# Mutations in a nanobody directed at a bacterial YtkA-like domain-containing protein

Target sequence: MNTLEVALERGQTAFRPGEEVRGTASWSLEEPPKAVEVRLYWHTQGKGDQDVEVVETTVLPGPGQMDRREFRFRLPEGPYSFSGKLISLLWAIEVVASPGDMAGRAGIVVSPSGREVVIGRPEGS

Starting nanobody, numbered sequentially rather than by an antibody scheme: QVQLQESGGGLVQAGGSLRLSCAAAGRTLSNFIVGWFRQAPGKEREFVGTMIWGVGYTYYADSVKGRFIISRDNAKNTVYLQMNSLKPEDTAVYYCAATEELDFDEDNFDYWGQGTQVTVSS

Here is the predicted structure of the unmutated complex.
Amino acid sequence: MNTLEVALERGQTAFRPGEEVRGTASWSLEEPPKAVEVRLYWHTQGKGDQDVEVVETTVLPGPGQMDRREFRFRLPEGPYSFSGKLISLLWAIEVVASPGDMAGRAGIVVSPSGREVVIGRPEGS
Amino acid sequence: QVQLQESGGGLVQAGGSLRLSCAAAGRTLSNFIVGWFRQAPGKEREFVGTMIWGVGYTYYADSVKGRFIISRDNAKNTVYLQMNSLKPEDTAVYYCAATEELDFDEDNFDYWGQGTQVTVSS
């Protein structure tokens, strides 16, 4: 069985723009990987085509078949995590092993308050 | 009420770049969706791209994706359209528009600027 996991430092899942996200990527694979990466990305859900942006990638040198590596990313100024009636935007960190594109993921929230922004509620309604 | 004024249009050679500005007066745009549209002579107005100001999310028409970038300046209450790798088919009057609605559709934009001409020569 192949397993990959992203664990965030101190279990923190809510962040402000510009903060540093730290954690550990770990894996146990049936065969040695040729490559392992950790990616910081966001994607949209809802109306229209899915939009995805990989903001930063860390290539982990000399990955073992079973391994554990630290990572860190500095979050950009945006976009913020948000939810709306038509579209939502979700941030995540993933560890991906090649070949086979096996992956593990941890979701995070990126916003000025540390909570996802809810859009589409008229003030005073 | 919101008043929008575009600027920065002009004549540019194919492959060149141009940055349009849309300054807003009356109210801050922090709770708005702001869009860029364009209309070439004899054609219907078409969507170029949009920004949900408060969260910084941008979305683009396929014809401009990767070439055009929408950004904003909160202090100046201004949205920008950076146009790179311009083509003759980008020639049009460019409009900025704004709405407090939750939808990106052109029919939902309440406030419109007067437009600025962009001409891309071959």

All structures and effects on binding were predicted by computer rather than measured.

## G54D and Y57F

The first mutant combined G54D and Y57F in the binder's CDR2. G54 had only grazed target Y80, whereas Y57 lay against target W42, T44, F82, I87 and L89 and hydrogen-bonded to D51. The pair made predicted binding weaker, and the starting design remained the running best. No reliable pose emerged. Phenylalanine lacks the hydroxyl that probably engaged D51, but the new charge at position 54 could also have been responsible.

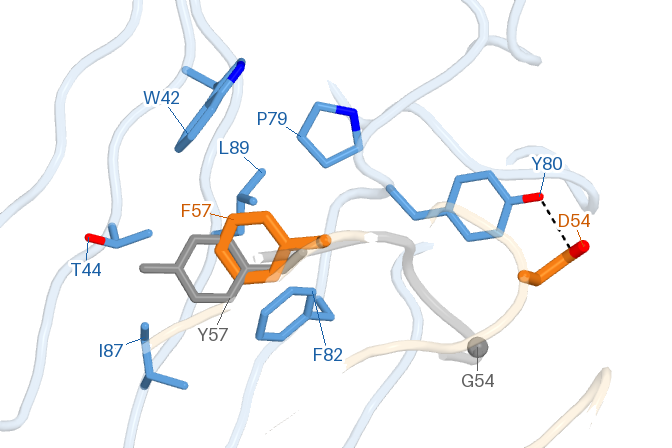
Y57F and G54D near target W42, Y80 and F82, with old side chains in gray, new ones in orange and target residues in blue. These views use one predicted model apiece and draw its polar contacts as dashes; some don't hold up in repeat predictions, and the text doesn't count them.

## V55D and L102P

V55D altered a CDR2 valine that touched target Y80, F82 and V117 and made a main-chain hydrogen bond with Y80. L102P altered a CDR3 leucine resting on target I119 and G120. Predicted binding, given both mutations, dropped sharply, and they were discarded. The mutant could not be placed with confidence. Either a carboxylate in a hydrophobic patch or a proline constraining CDR3 might explain the loss.

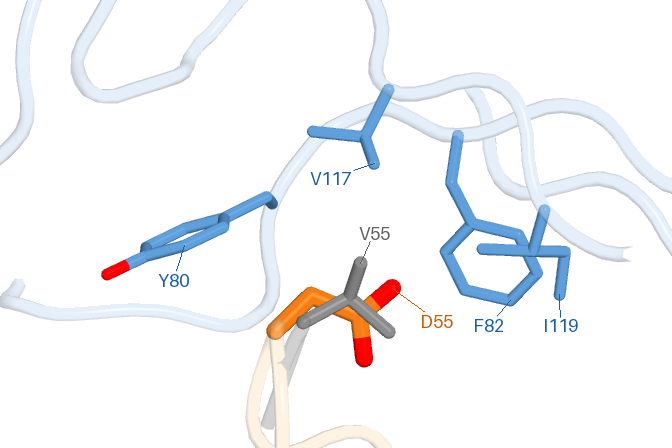
V55D, laid onto the earlier pose, beside target Y80, F82, V117 and I119.

## V55S

V55S alone replaced the valine against target Y80, F82 and V117. The mutation compromised predicted affinity and was rejected. The pose became uncertain. Serine can still form a main-chain hydrogen bond, so the loss of valine's nonpolar surface was the likelier cause.

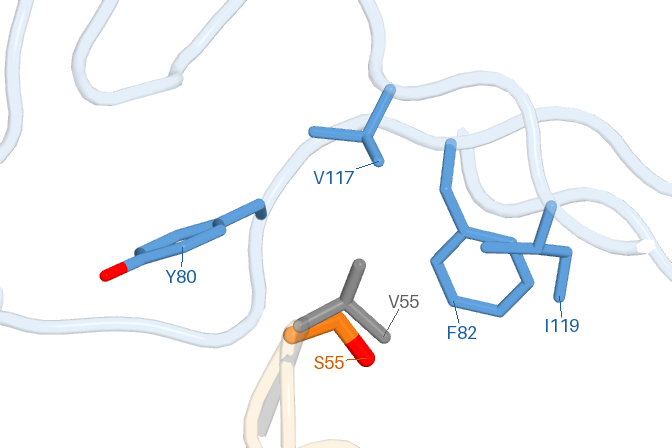
V55S, superimposed on the earlier pose, with target Y80, F82, V117 and I119.

## Y59K

What was modelled next was Y59K, at a CDR2 position without consistent target contact, and it appeared to impair binding severely. The starting design was retained. No dependable pose was found, and the tyrosine's contacts offered no explanation.

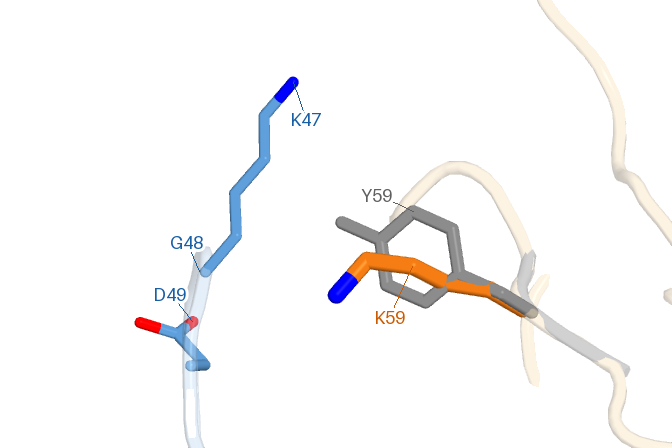
Y59K, laid onto the earlier pose, near target K47, G48 and D49.

## L102D

L102D put a short acidic side chain in place of the leucine on target I119 and G120. It made predicted binding stronger, and this mutant became the running best. D102 hydrogen-bonded to the backbone of target K85 and L86 while lying against both residues and I119. A carboxylate can accept hydrogen bonds from the exposed amides of a loop, so it probably anchored CDR3 in a way that leucine could not.

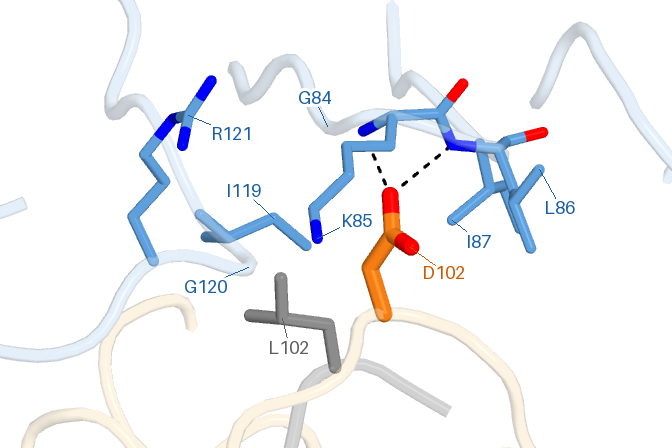
L102D with target G84 to I87 and I119 to R121.

## G54N

G54N added an amide side chain where the binder's glycine skimmed target Y80. Predicted binding, given this mutation, stayed about level, and the running best kept its glycine. N54 brushed target Y80, V117 and I119, apparently too lightly to matter in this design.

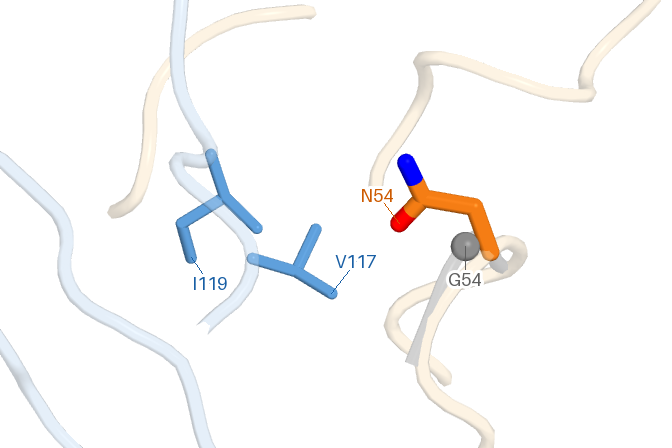
G54N beside target V117 and I119.

## D103N

D103N neutralized a CDR3 aspartate that formed a salt bridge with target K47 and leaned on L86. The mutation greatly compromised predicted affinity and was not kept. No trustworthy pose remained. Because asparagine is nearly the same size as aspartate, the result suggested that the charge facing K47 mattered.

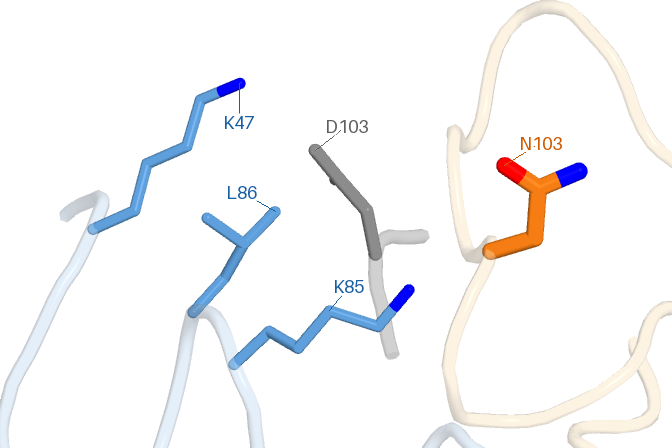
D103N, laid onto the earlier pose, with target K47, K85 and L86.

## F32Y and Y59K

F32Y, at a CDR1 position with no persistent target contact, was combined with Y59K, whose tyrosine now grazed target D51. The pair appeared to enhance binding in the model, and both mutations joined L102D in the running best.

Y32 likewise made no lasting contact, K59 lightly touched target D49 and D51, and binder D102 gained a hydrogen bond to the backbone of target I87. Lysine might suit those acidic neighbours, but Y59K alone had been strongly unfavorable in the starting design. Its effect may have depended on D102 or Y32, and neither new mutation could be credited separately.

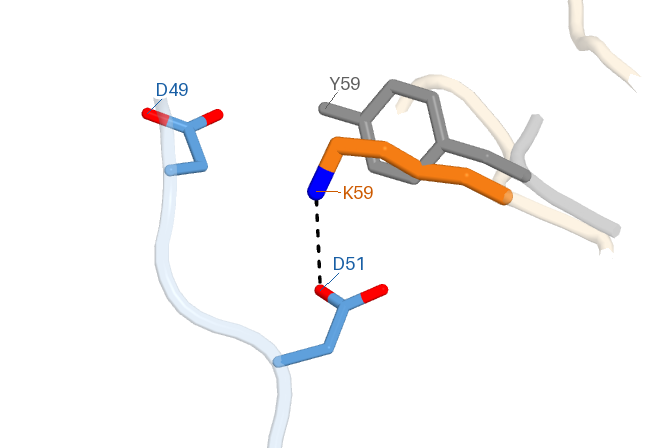
Y59K beside target D49 and D51.

## D102S and F104R

D102S and F104R both lay in CDR3. D102 had nestled against target G84, K85, L86 and I119, hydrogen-bonding to the backbone from K85 to I87, while F104 rested on target I87. Together the mutations made predicted binding much weaker and were set aside. The pose was unresolved. Serine probably could not reproduce the carboxylate's bonds, and arginine is a poor partner for isoleucine, but their effects were not separated.

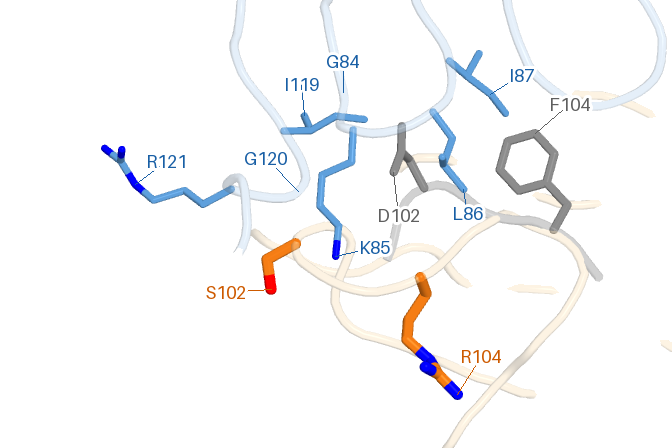
D102S and F104R, laid onto the earlier pose, with target G84 to I87 and I119 to R121.

## D102V

D102V alone exchanged the aspartate bonded to the target's K85 to I87 backbone for a branched hydrocarbon. Predicted binding fell steeply with this mutation, so D102 stayed. No convincing pose was obtained. Valine's side chain accepts no hydrogen bonds, which presumably left that backbone without a partner.

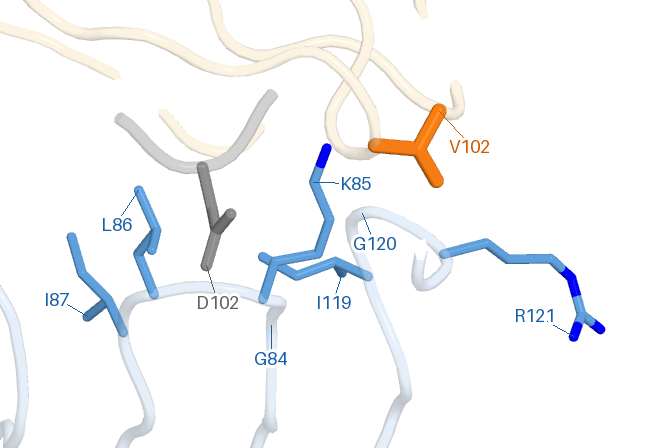
D102V, superimposed on the earlier pose, with target G84 to I87 and I119 to R121.

## V55L

V55L lengthened the binder side chain touching target Y80, F82 and V117 while keeping it nonpolar. The mutation severely compromised predicted affinity and was discarded. The placement of the binder was again unreliable. Considered with the serine mutant, this suggested that the site needed valine's compact, branched shape as well as its hydrophobicity.

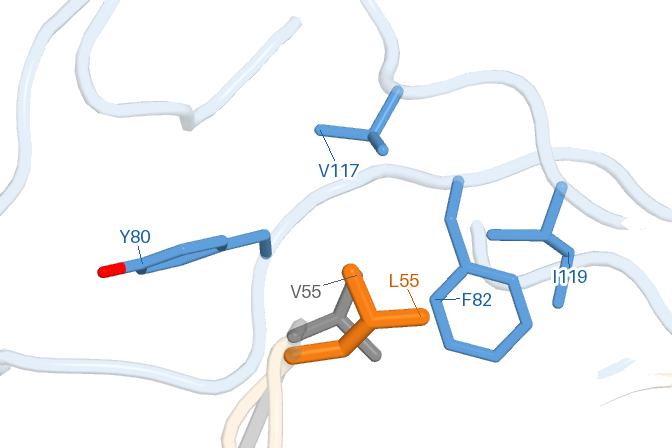
V55L among target Y80, F82, V117 and I119.

## E101P

The next mutation modelled was E101P, at a CDR3 glutamate in marginal contact with target K85. It appeared to impair binding and was not adopted. P101 skimmed target G120. Binder D102 gained a salt bridge with target R121 but lost its packing on G84 and K85 and its hydrogen bond to the K85 backbone. Proline probably reshaped the loop and displaced the aspartate, a cost that the new salt bridge did not repay.

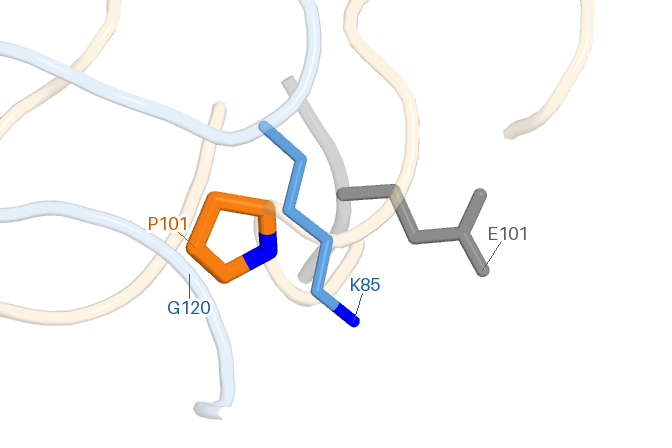
E101P near target K85 and G120.

## E101D and D103W

E101D shortened the glutamate that brushed target K85, and D103W replaced the aspartate that touched target L86 and paired with K47. These mutations made predicted binding weaker, leaving the running best unchanged. D101 had no stable contact, W103 kept only the packing on L86, and binder D102 lost its bond to the target's I87 backbone.

Loss of the K47 salt bridge was a plausible cause, although E101D may have contributed. The penalty was milder than for D103N, perhaps because tryptophan could still rest on L86.

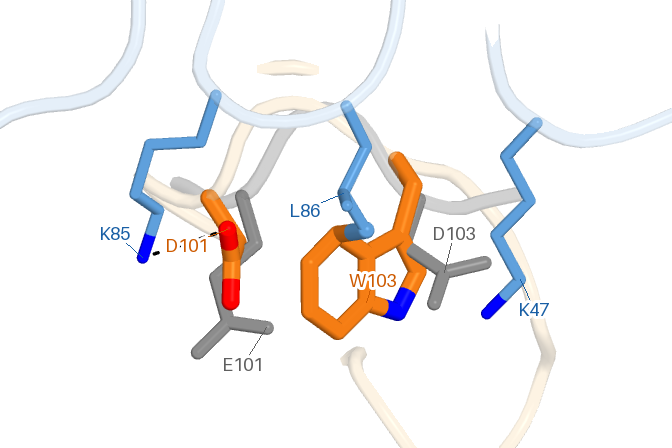
D103W and E101D with target K47, K85 and L86.

## D102F

D102F introduced an aromatic ring where the binder's aspartate met target G84 to I87 and I119. Predicted binding, given this mutation, dropped markedly, and the aspartate was retained. No credible pose resulted. Like valine, phenylalanine could not supply the side-chain hydrogen bonds, and its bulk may have crowded the loop.

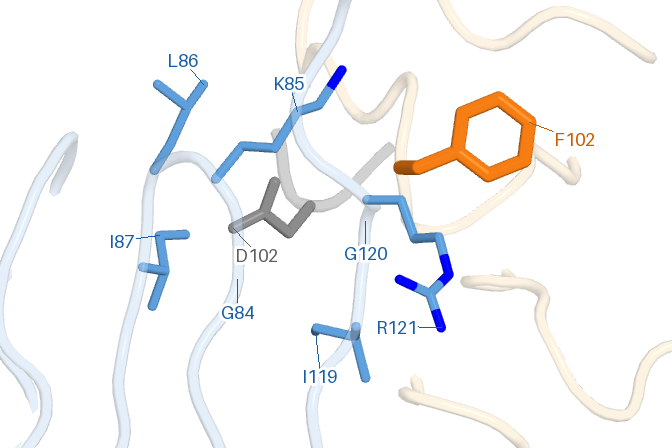
D102F, laid onto the earlier pose, with target G84 to I87 and I119 to R121.

## E100N

E100N removed the charge from a CDR3 residue in faint contact with target G120. The mutation compromised predicted affinity and was rejected. N100 made no regular contact, the pose shifted, and binder D102 lost its packing on target G84 and K85 and its bond to the K85 backbone. As with E101P, the harm seemed indirect, arising through the position of D102.

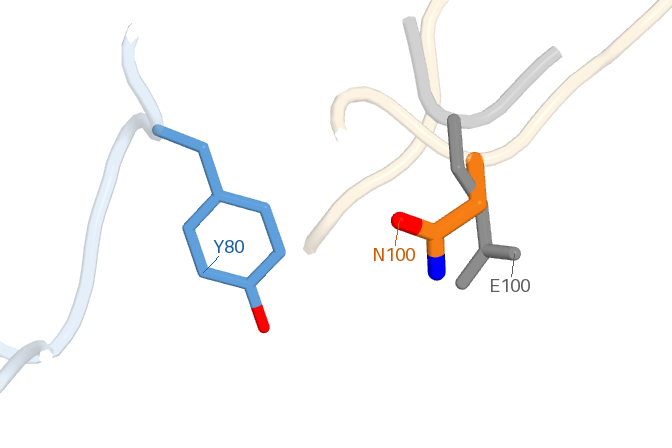
E100N near target Y80, with the old binder laid onto the new pose.

## G54N alongside Y32 and K59

G54N was modelled again, now in the running best carrying F32Y, Y59K and L102D, where the glycine still only grazed target Y80. It appeared to enhance binding and was carried forward. N54 brushed target Y80, V117 and I119 just as before, so the contacts did not explain why a previously neutral mutation now helped.

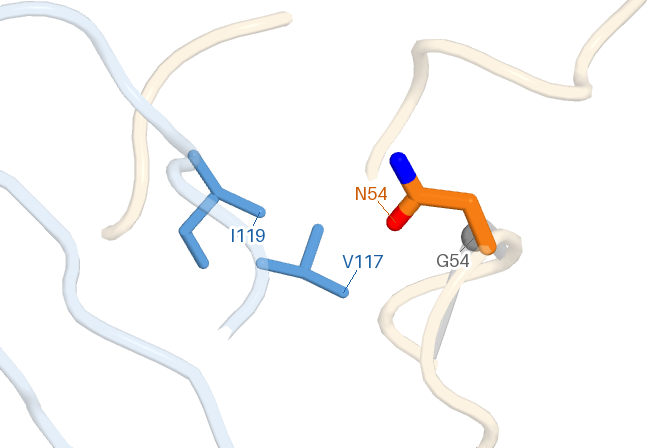
G54N next to target V117 and I119.

## The resulting design

The best design overall carried F32Y, G54N, Y59K and L102D. Its predicted binding was far stronger than that of the starting nanobody, although the modelled interface was only moderately certain.

Final sequence: QVQLQESGGGLVQAGGSLRLSCAAAGRTLSNYIVGWFRQAPGKEREFVGTMIWNVGYTKYADSVKGRFIISRDNAKNTVYLQMNSLKPEDTAVYYCAATEEDDFDEDNFDYWGQGTQVTVSS

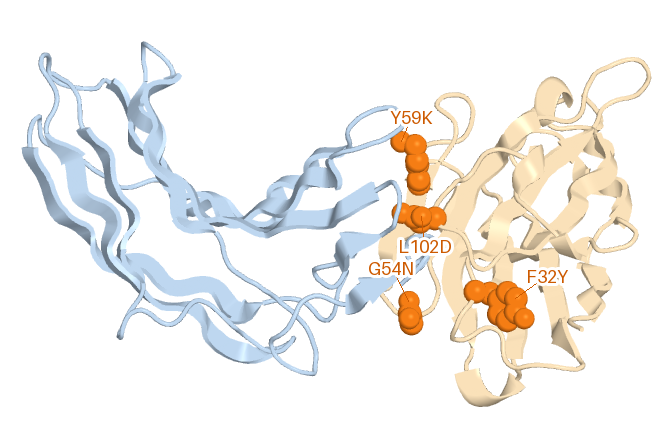
The final complex, with the target in pale blue, the binder in pale orange and the side chains that differ from the start as orange spheres.

## What the predictions favored

In CDR2, the predictions favored a compact hydrophobic valine at binder position 55, against target Y80, F82 and V117. Beside it, the final design kept I52 on target F82 and I119, and Y57 on the W42 and F82 surface with a hydrogen bond to D51, though neither was tested alone. K59 ended in a salt bridge with target D51, but both it and N54 appeared in improved designs only in particular sequence contexts.

In CDR3, the predictions favored aspartate at position 102 to grip the target's K85 to I87 backbone, and a negative charge at 103 for target K47. Binder D105 also paired with K47, and F104 covered target I87. The changes to avoid were a polar or longer side chain at 55, a hydrophobic one at 102, loss of the charge at 103, and mutations at 100 or 101 that drew D102 away from the target loop.